Side chains at a nanobody interface with HigA

An arginine stood out in this binding site, set on a strand between a second arginine and a run of hydrophobic residues, with helices alongside. It belonged to the target, killer suppression protein HigA from Enterobacterales. All structures and effects on binding were computed with a model that scored the interface, and none was measured.

The target sequence was: MHNANENLGEKLASKLRARLSDITVADNILALPVGSPEVCFEEGEECITITLLGDKKMGFVCGNTIQPKNQDNTIDWSQVSRIRLVFIGDVK

The starting nanobody was: EVQLLESGGGLVQPGGSLRLSCAASGFSISKYFMSWVRQAPGKGPEWVSGINTGDGATYYADSVKGRFTISRDNSKNTLYLQMNSLRAEDTAVYYCAKFEIGFGSGDSFGYRGQGTLVTVSS

A model of the two together, with the target as the first chain:
């Protein structure tokens, strides 16, 4: 039993618009007032997720030409000025 | 450099079908959550459909679910939208979009092309 993407339609469009709007006015992704940003690693690439709807998250990667880095070589998300949406779904 | 070129729009009767194409250059569509967005005259933009990187999972607005199908051909760097059972309310300029978004940018739908007009009229 499973609902392949059907329950996301109306709410998805509304939430996607809301989350993207939040990004356009925020200083950086860690400053978002909602969405519970969490760093993740997918296939060896560092990403950051924010909650979109229920169990669904938006997954982003750093979009800066030169990726700002901490001393441990992880991305310094507080200095990331651009992000690229790469997926919607559950993060493993 | 970056370009998105939508095509395939036209005039069609209610209940008809159209297939839209979006040829991308200057970037790889395989690295973005690619979407179709439409804008009817006098209204704001409305997200229609999107497709993930990697697994290719697809998502649809309720207003088009069951009637529209998004797909892509990464080797041709081209995104598609198959539109069936068209209705008058589907009349709009249709854009493909990628979401690379700057903080403080003011653009919530990312970069999009010039669009292709779909008119559904009896």
């Amino acid at each position: 039993m499973h609902n392949a993407n059907e329950n996301l339609g109306e709410k998805l469009a509304s939430k996607l618009r809301a989350r993207l709007s939040d990004i356009t006015v925020a200083d950086n992704i860690l400053a978002l007032p909602v969405g519970s940003p969490e760093v993740c690693f997918e296939e060896g690439e560092e990403c950051i997720t924010i909650t979109l709807l229920g169990d669904k998250k938006m997954g982003f990667v750093c979009g800066n030409t030169i990726q700002p880095k901490n001393q441990d070589n992880t991305i310094d998300w507080s200095q990331v000025s651009r992000i690229r949406l790469v997926f919607i779904g559950d993060v493993k | 450099e970056v370009q998105l070129l939508e095509s395939g729009g036209g005039l069609v009767q209610p209940g008809g079908s159209l297939r839209l194409s979006c040829a991308a250059s200057g970037f790889s569509i395989s690295k973005y959550f690619m979407s179709w967005v439409r804008q009817a005259p006098g209204k704001g933009p409305e997200w229609v459909s999107g497709i993930n990187t990697g697994d290719g999972a697809t998502y649809y607005a309720d207003s088009v679910k069951g009637r529209f199908t998004i797909s892509r051909d990464n080797s041709k760097n081209t995104l598609y939208l198959q539109m069936n059972s068209l209705r008058a309310e589907d009349t709009a300029v249709y854009y493909c979009a990628k979401f690379e978004i700057g903080f403080g940018s003011g653009d919530s739908f990312g970069y999009r092309g010039q669009g292709t007009l779909v008119t559904v009229s009896s």

Numbering ran sequentially along each chain, without an antibody scheme. Every substitution was made in the binder, and each variant was compared with the parent sequence, the best design up to that point.

The first variant was G102→E/S108→A, both in CDR3. G102 had only grazed target I23, T24, S81 and R82, while S108 had rested against target L20. The pair was predicted to bind more tightly and became the parent sequence. E102 lay against target R82 and formed a salt bridge with it, and A108 kept the L20 contact. An acid plausibly suited the arginine, and a methyl group the leucine, but their contributions could not be separated.

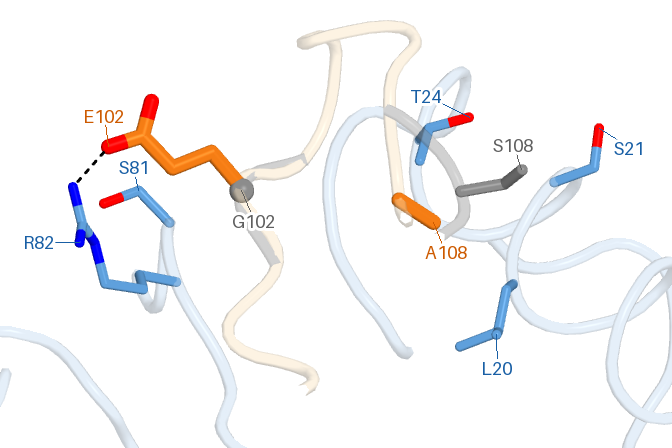
G102→E/S108→A near target L20, T24 and R82, with old side chains in gray, new ones in orange and target residues in blue. The close-ups each come from a single predicted structure, whose polar contacts are dashed; a bond that most other predictions lack is treated as absent in the text.

In CDR1, Y32→V replaced a tyrosine that had leaned on target R84, the arginine on the strand. This variant was superior by the score and was carried forward. Valine only brushed target R84, L85 and V86, but binder E100 gained a salt bridge with R84, which also came near the like charge of binder K98. Removing the ring may have let the arginine settle more favorably against CDR3.

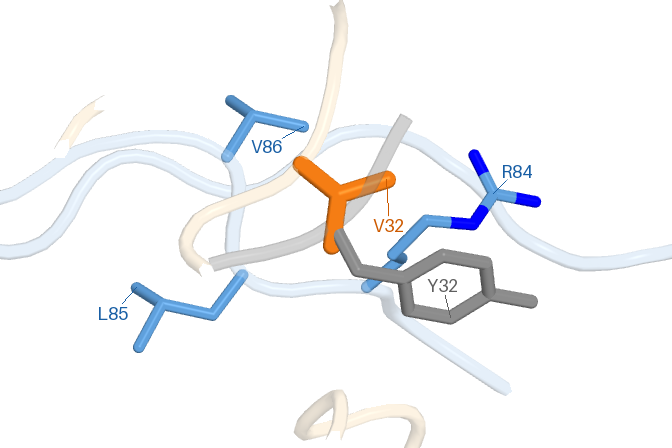
Y32→V beside target R84, L85 and V86.

A57→S added a hydroxyl at a CDR2 position with no lasting target contact. Predicted binding stayed about level, and the parent sequence was retained. Serine found no steady partner on the target either, which probably explained the indifference.

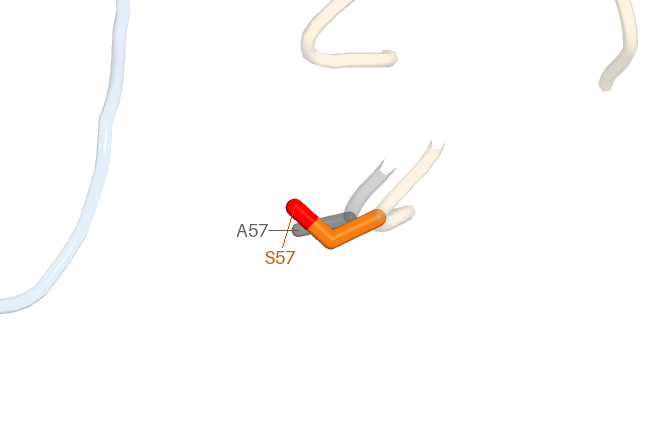
A57→S, with no target residue close enough to be drawn.

D107→R reversed the charge of a CDR3 residue that had just skimmed target T24. The score hardly moved, and the substitution was not kept. Arginine was equally peripheral, while contact with target L20 passed from binder A108 to I101. The sign of the charge seemed to matter little here.

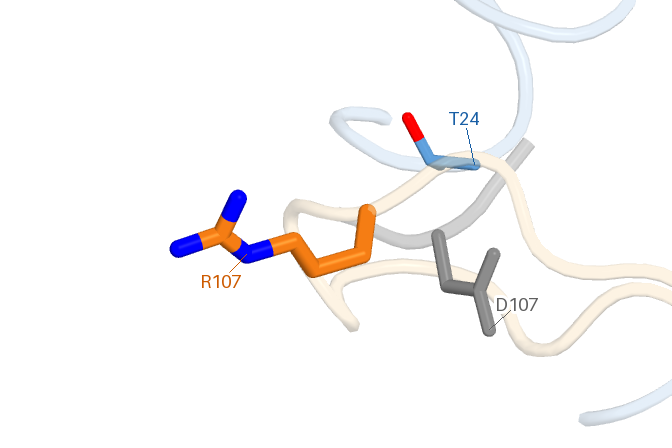
D107→R next to target T24.

V32→Y/F103→I restored the CDR1 tyrosine and changed a CDR3 phenylalanine. V32 had made only glancing contacts, whereas F103 had nestled among target I23, A26, D27, N28, I29, S81 and I83. The combination was predicted to bind more weakly and was dropped. I103 kept the backbone hydrogen bond to target S81 and reached V80, but lost I23, D27 and I29. Y32 again lay on target R84, although the E100 salt bridge was not among the losses, so that bridge alone was unlikely to explain valine's advantage. Either substitution could have contributed to the decline.

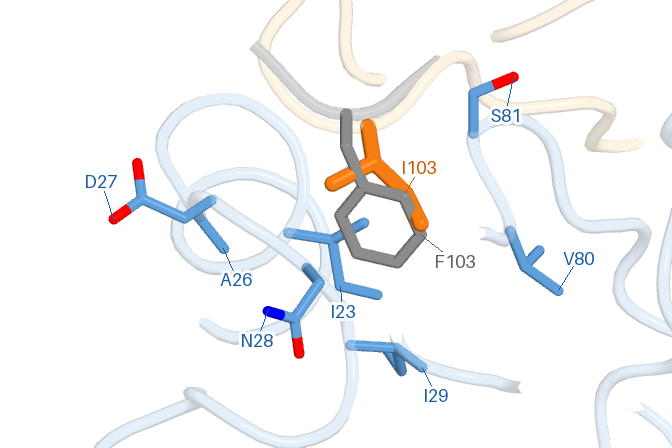
F103→I among target I23, A26, D27, N28, I29, V80 and S81.

F99→G removed a CDR3 ring that had pressed against target L20 and L85. By the score this variant was far inferior, and F99 stayed. Glycine preserved the backbone hydrogen bond with L85 but packed against neither leucine, and binder E100 lost its packing on target R84. New contacts from binder V32 to R84 and from I101 to L20 did not compensate. The ring probably filled a hydrophobic space between helix and strand, and glycine may also have loosened the loop.

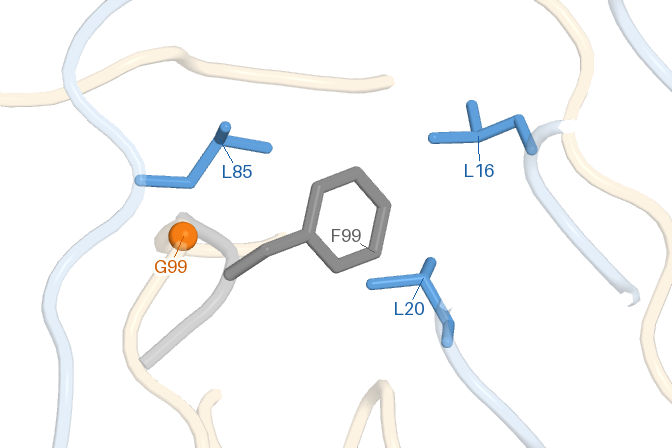
F99→G facing target L16, L20 and L85.

G104→S/G106→R gave side chains to two CDR3 glycines. Both had made backbone hydrogen bonds with target T24, and G104 another with A26. The model found little to choose between this variant and the parent sequence, which remained in place. S104 kept its backbone bonds and added a hydrogen bond to the A26 backbone, while R106 had no sustained target contact. The gain and loss may have cancelled, or both may have been minor.

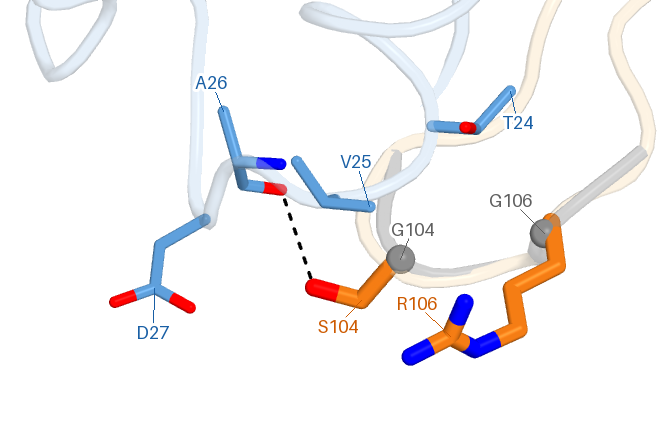
G104→S/G106→R alongside target T24, V25, A26 and D27.

In V32→Y/E102→L, the outgoing valine had scarcely met target R84, and the outgoing glutamate had formed a salt bridge with target R82. Weaker binding was predicted, so neither substitution was adopted. L102 lay against R82 but could not pair with its charge, and Y32 returned to R84. The lost salt bridge may have mattered, but tyrosine had already scored below valine, leaving the cost of leucine uncertain.

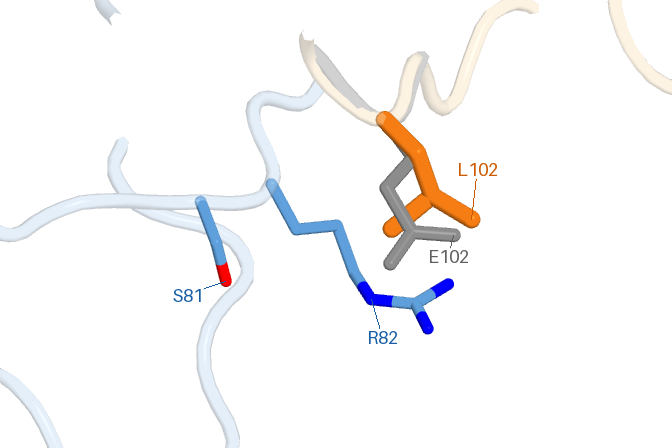
E102→L beside target S81 and R82.

G106→D put an acid in place of the glycine whose backbone had bonded to target T24. It scored about the same as the parent sequence and was set aside. Like arginine before it, aspartate made no persistent contact, suggesting that this backbone bond was dispensable.

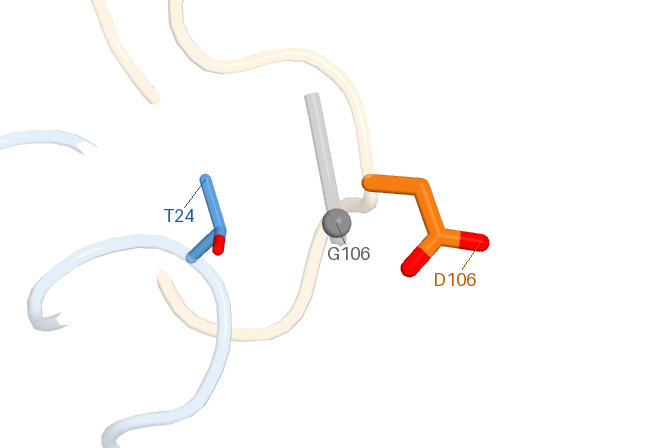
G106→D near target T24.

G110→A added a methyl group late in CDR3, where glycine had no regular contact with the target. This variant was predicted to bind more tightly and took over as the parent sequence. Alanine also stayed clear of the target, but its neighbors shifted. Binder I101 gained packing on target L20 and T24, binder Y111 gained a hydrogen bond to target R82, and binder A108 left L20. The benefit was probably indirect, since alanine restricts backbone motion and could have steadied a favorable loop shape.

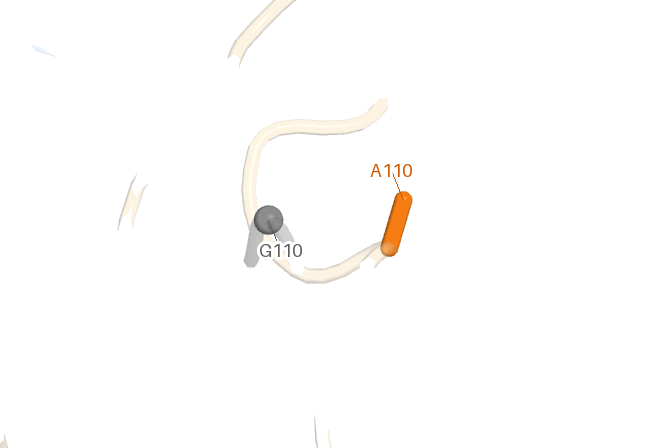
G110→A, with no target residue near enough to appear.

G104→N replaced the glycine that had bonded through its backbone to target T24 and A26. Predicted binding was essentially unchanged, and glycine was retained. Asparagine kept both bonds and added others to the A26 backbone and to target D27. As with serine, extra hydrogen bonds brought no evident reward, perhaps because they merely replaced bonds to water.

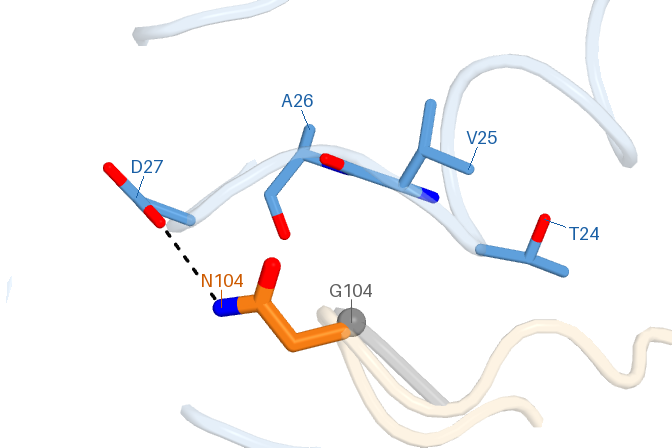
G104→N alongside target T24, V25, A26 and D27.

F33→Y/G106→V altered CDR1 and CDR3 together. F33 had lain across target L85, V86, F87 and I88, with backbone hydrogen bonds to the first two, and G106 had bonded to target T24. The variant was predicted to bind far more weakly and was discarded. Y33 covered the same residues but lost the V86 backbone bond, which binder T53 took up, and V106 had no stable contact. Binder W47 shifted from target A13 toward G9, binder Y59 lost target L12, and binder I101 lost T24. Because position 106 had tolerated other residues, a hydroxyl in the hydrophobic surroundings of position 33 was the likelier cause, though no variant isolated it.

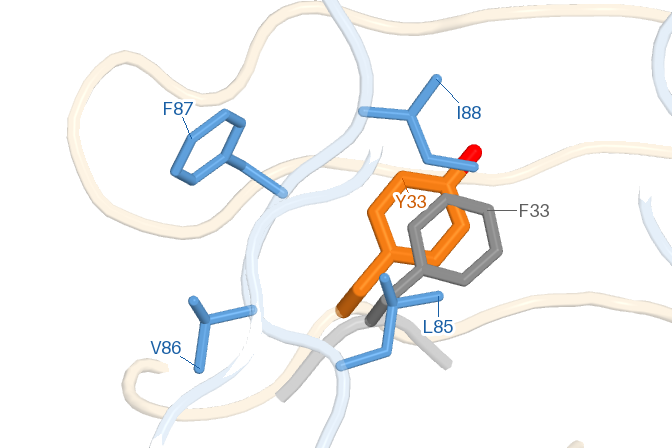
F33→Y against target L85, V86, F87 and I88.

V32→Y/F103→L exchanged the valine at the fringe of target R84 and the phenylalanine that had spanned target I23, A26 through I29, S81 and I83. The result was inferior by the score and was not carried forward. Y32 both packed against R84 and hydrogen-bonded to it. L103 retained only target I23, S81 and I83, and binder I101 lost target L20. Either the returning tyrosine or the smaller leucine could have been responsible.

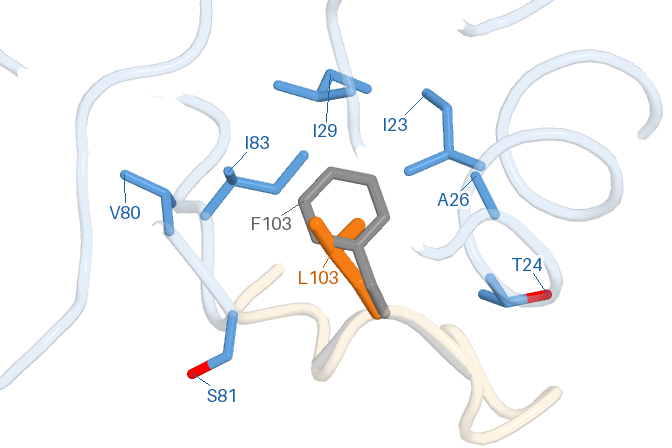
F103→L among target I23, A26, I29, S81 and I83.

D107→Y introduced a ring where aspartate had made only marginal contact with target T24. The model predicted weaker binding, and the parent sequence stood. Tyrosine was just as marginal, but binder Y111 lost its hydrogen bond to target R82, and binder F33 lost target F87. The local contacts did not explain the result. Since arginine had been tolerated in an earlier parent sequence, an indirect effect of the ring seemed likelier than a need for negative charge.

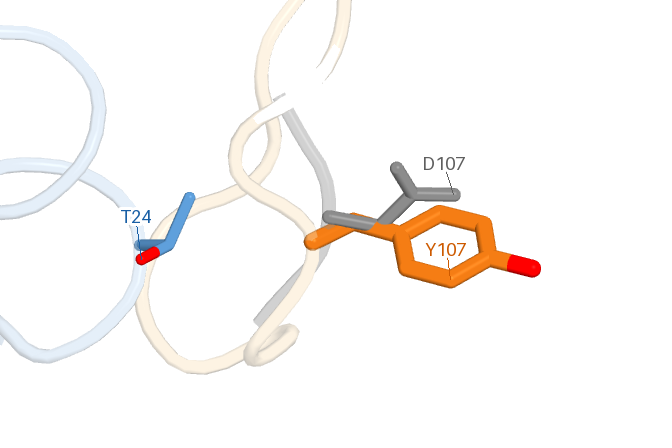
D107→Y next to target T24.

F103→L was then made alone, at the ring that had reached from target I23 and I29 across to S81 and I83. It came out roughly even by the score, and phenylalanine was kept. Leucine held the S81 backbone bond but packed only on S81 and I83, while binder I101 lost target L20. The ring's wider contacts therefore appeared dispensable, which pointed to the tyrosine as the main liability in V32→Y/F103→L.

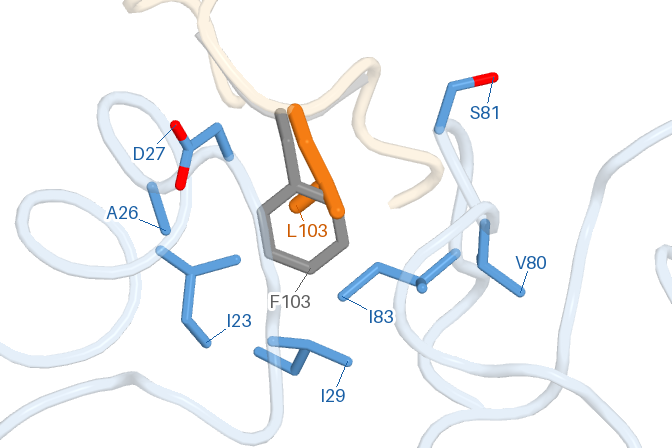
F103→L with target I23, A26, D27, I29, S81 and I83.

F103→I, also alone, replaced the same broadly packed ring with leucine's isomer. This variant was predicted to bind more weakly and was not retained. Isoleucine kept the S81 backbone bond and touched target A26, N28, V80, S81 and I83. Binder I101 lost target L20 and T24, and the backbone of binder G104 traded target A26 for I23. Leucine had fared better with sparser contacts, so shape probably mattered more than coverage: isoleucine branches next to the backbone and may have displaced the neighboring loop residues.

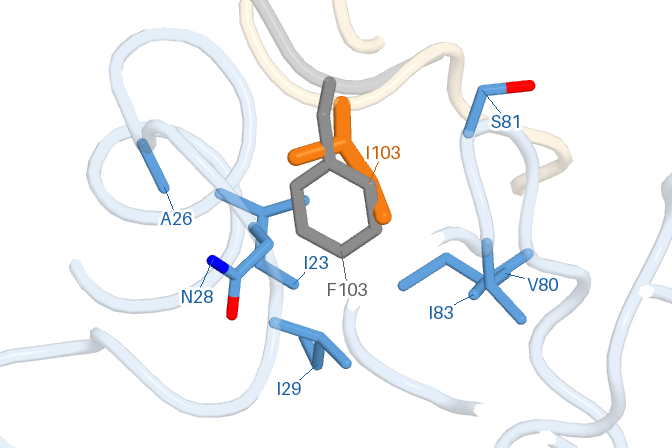
F103→I with target I23, A26, N28, I29, V80, S81 and I83.

The best design overall was the variant that introduced A110, carrying Y32→V/G102→E/S108→A/G110→A in total. It was far superior to the start by the score, and its interface was modelled with confidence.

Its sequence was: EVQLLESGGGLVQPGGSLRLSCAASGFSISKVFMSWVRQAPGKGPEWVSGINTGDGATYYADSVKGRFTISRDNSKNTLYLQMNSLRAEDTAVYYCAKFEIEFGSGDAFAYRGQGTLVTVSS

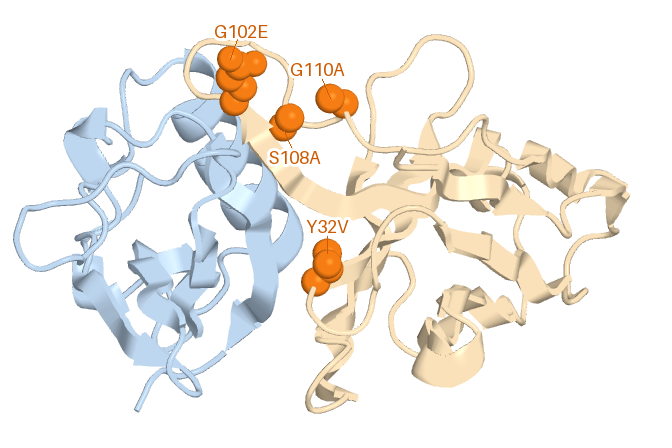
The whole final complex, with the target in pale blue, the binder in pale orange and side chains that differ from the start as orange spheres.

Taken together, the predictions favored a binder that made backbone hydrogen bonds along target S81 to I88 and covered the adjoining hydrophobic surface. Binder F99 supplied a large nonpolar side chain between target L20 and L85, I101 met the helix, and F33 covered target L85 to I88. Position 103 accepted phenylalanine or leucine. Binder W47, N52 and Y59 extended the interface but were never varied.

Around target R82 and R84, the favored design had glutamates at binder positions 100 and 102 and a compact valine at 32, although E100 was never tested and E102 arrived together with A108. Alanine was preferred to glycine at 110, apparently for loop shape. New polar side chains at 57, 104 and 106 offered no predicted gain. The choices to avoid were glycine at 99, isoleucine at 103, tyrosine at 32 or 107, and the pairing of tyrosine at 33 with valine at 106.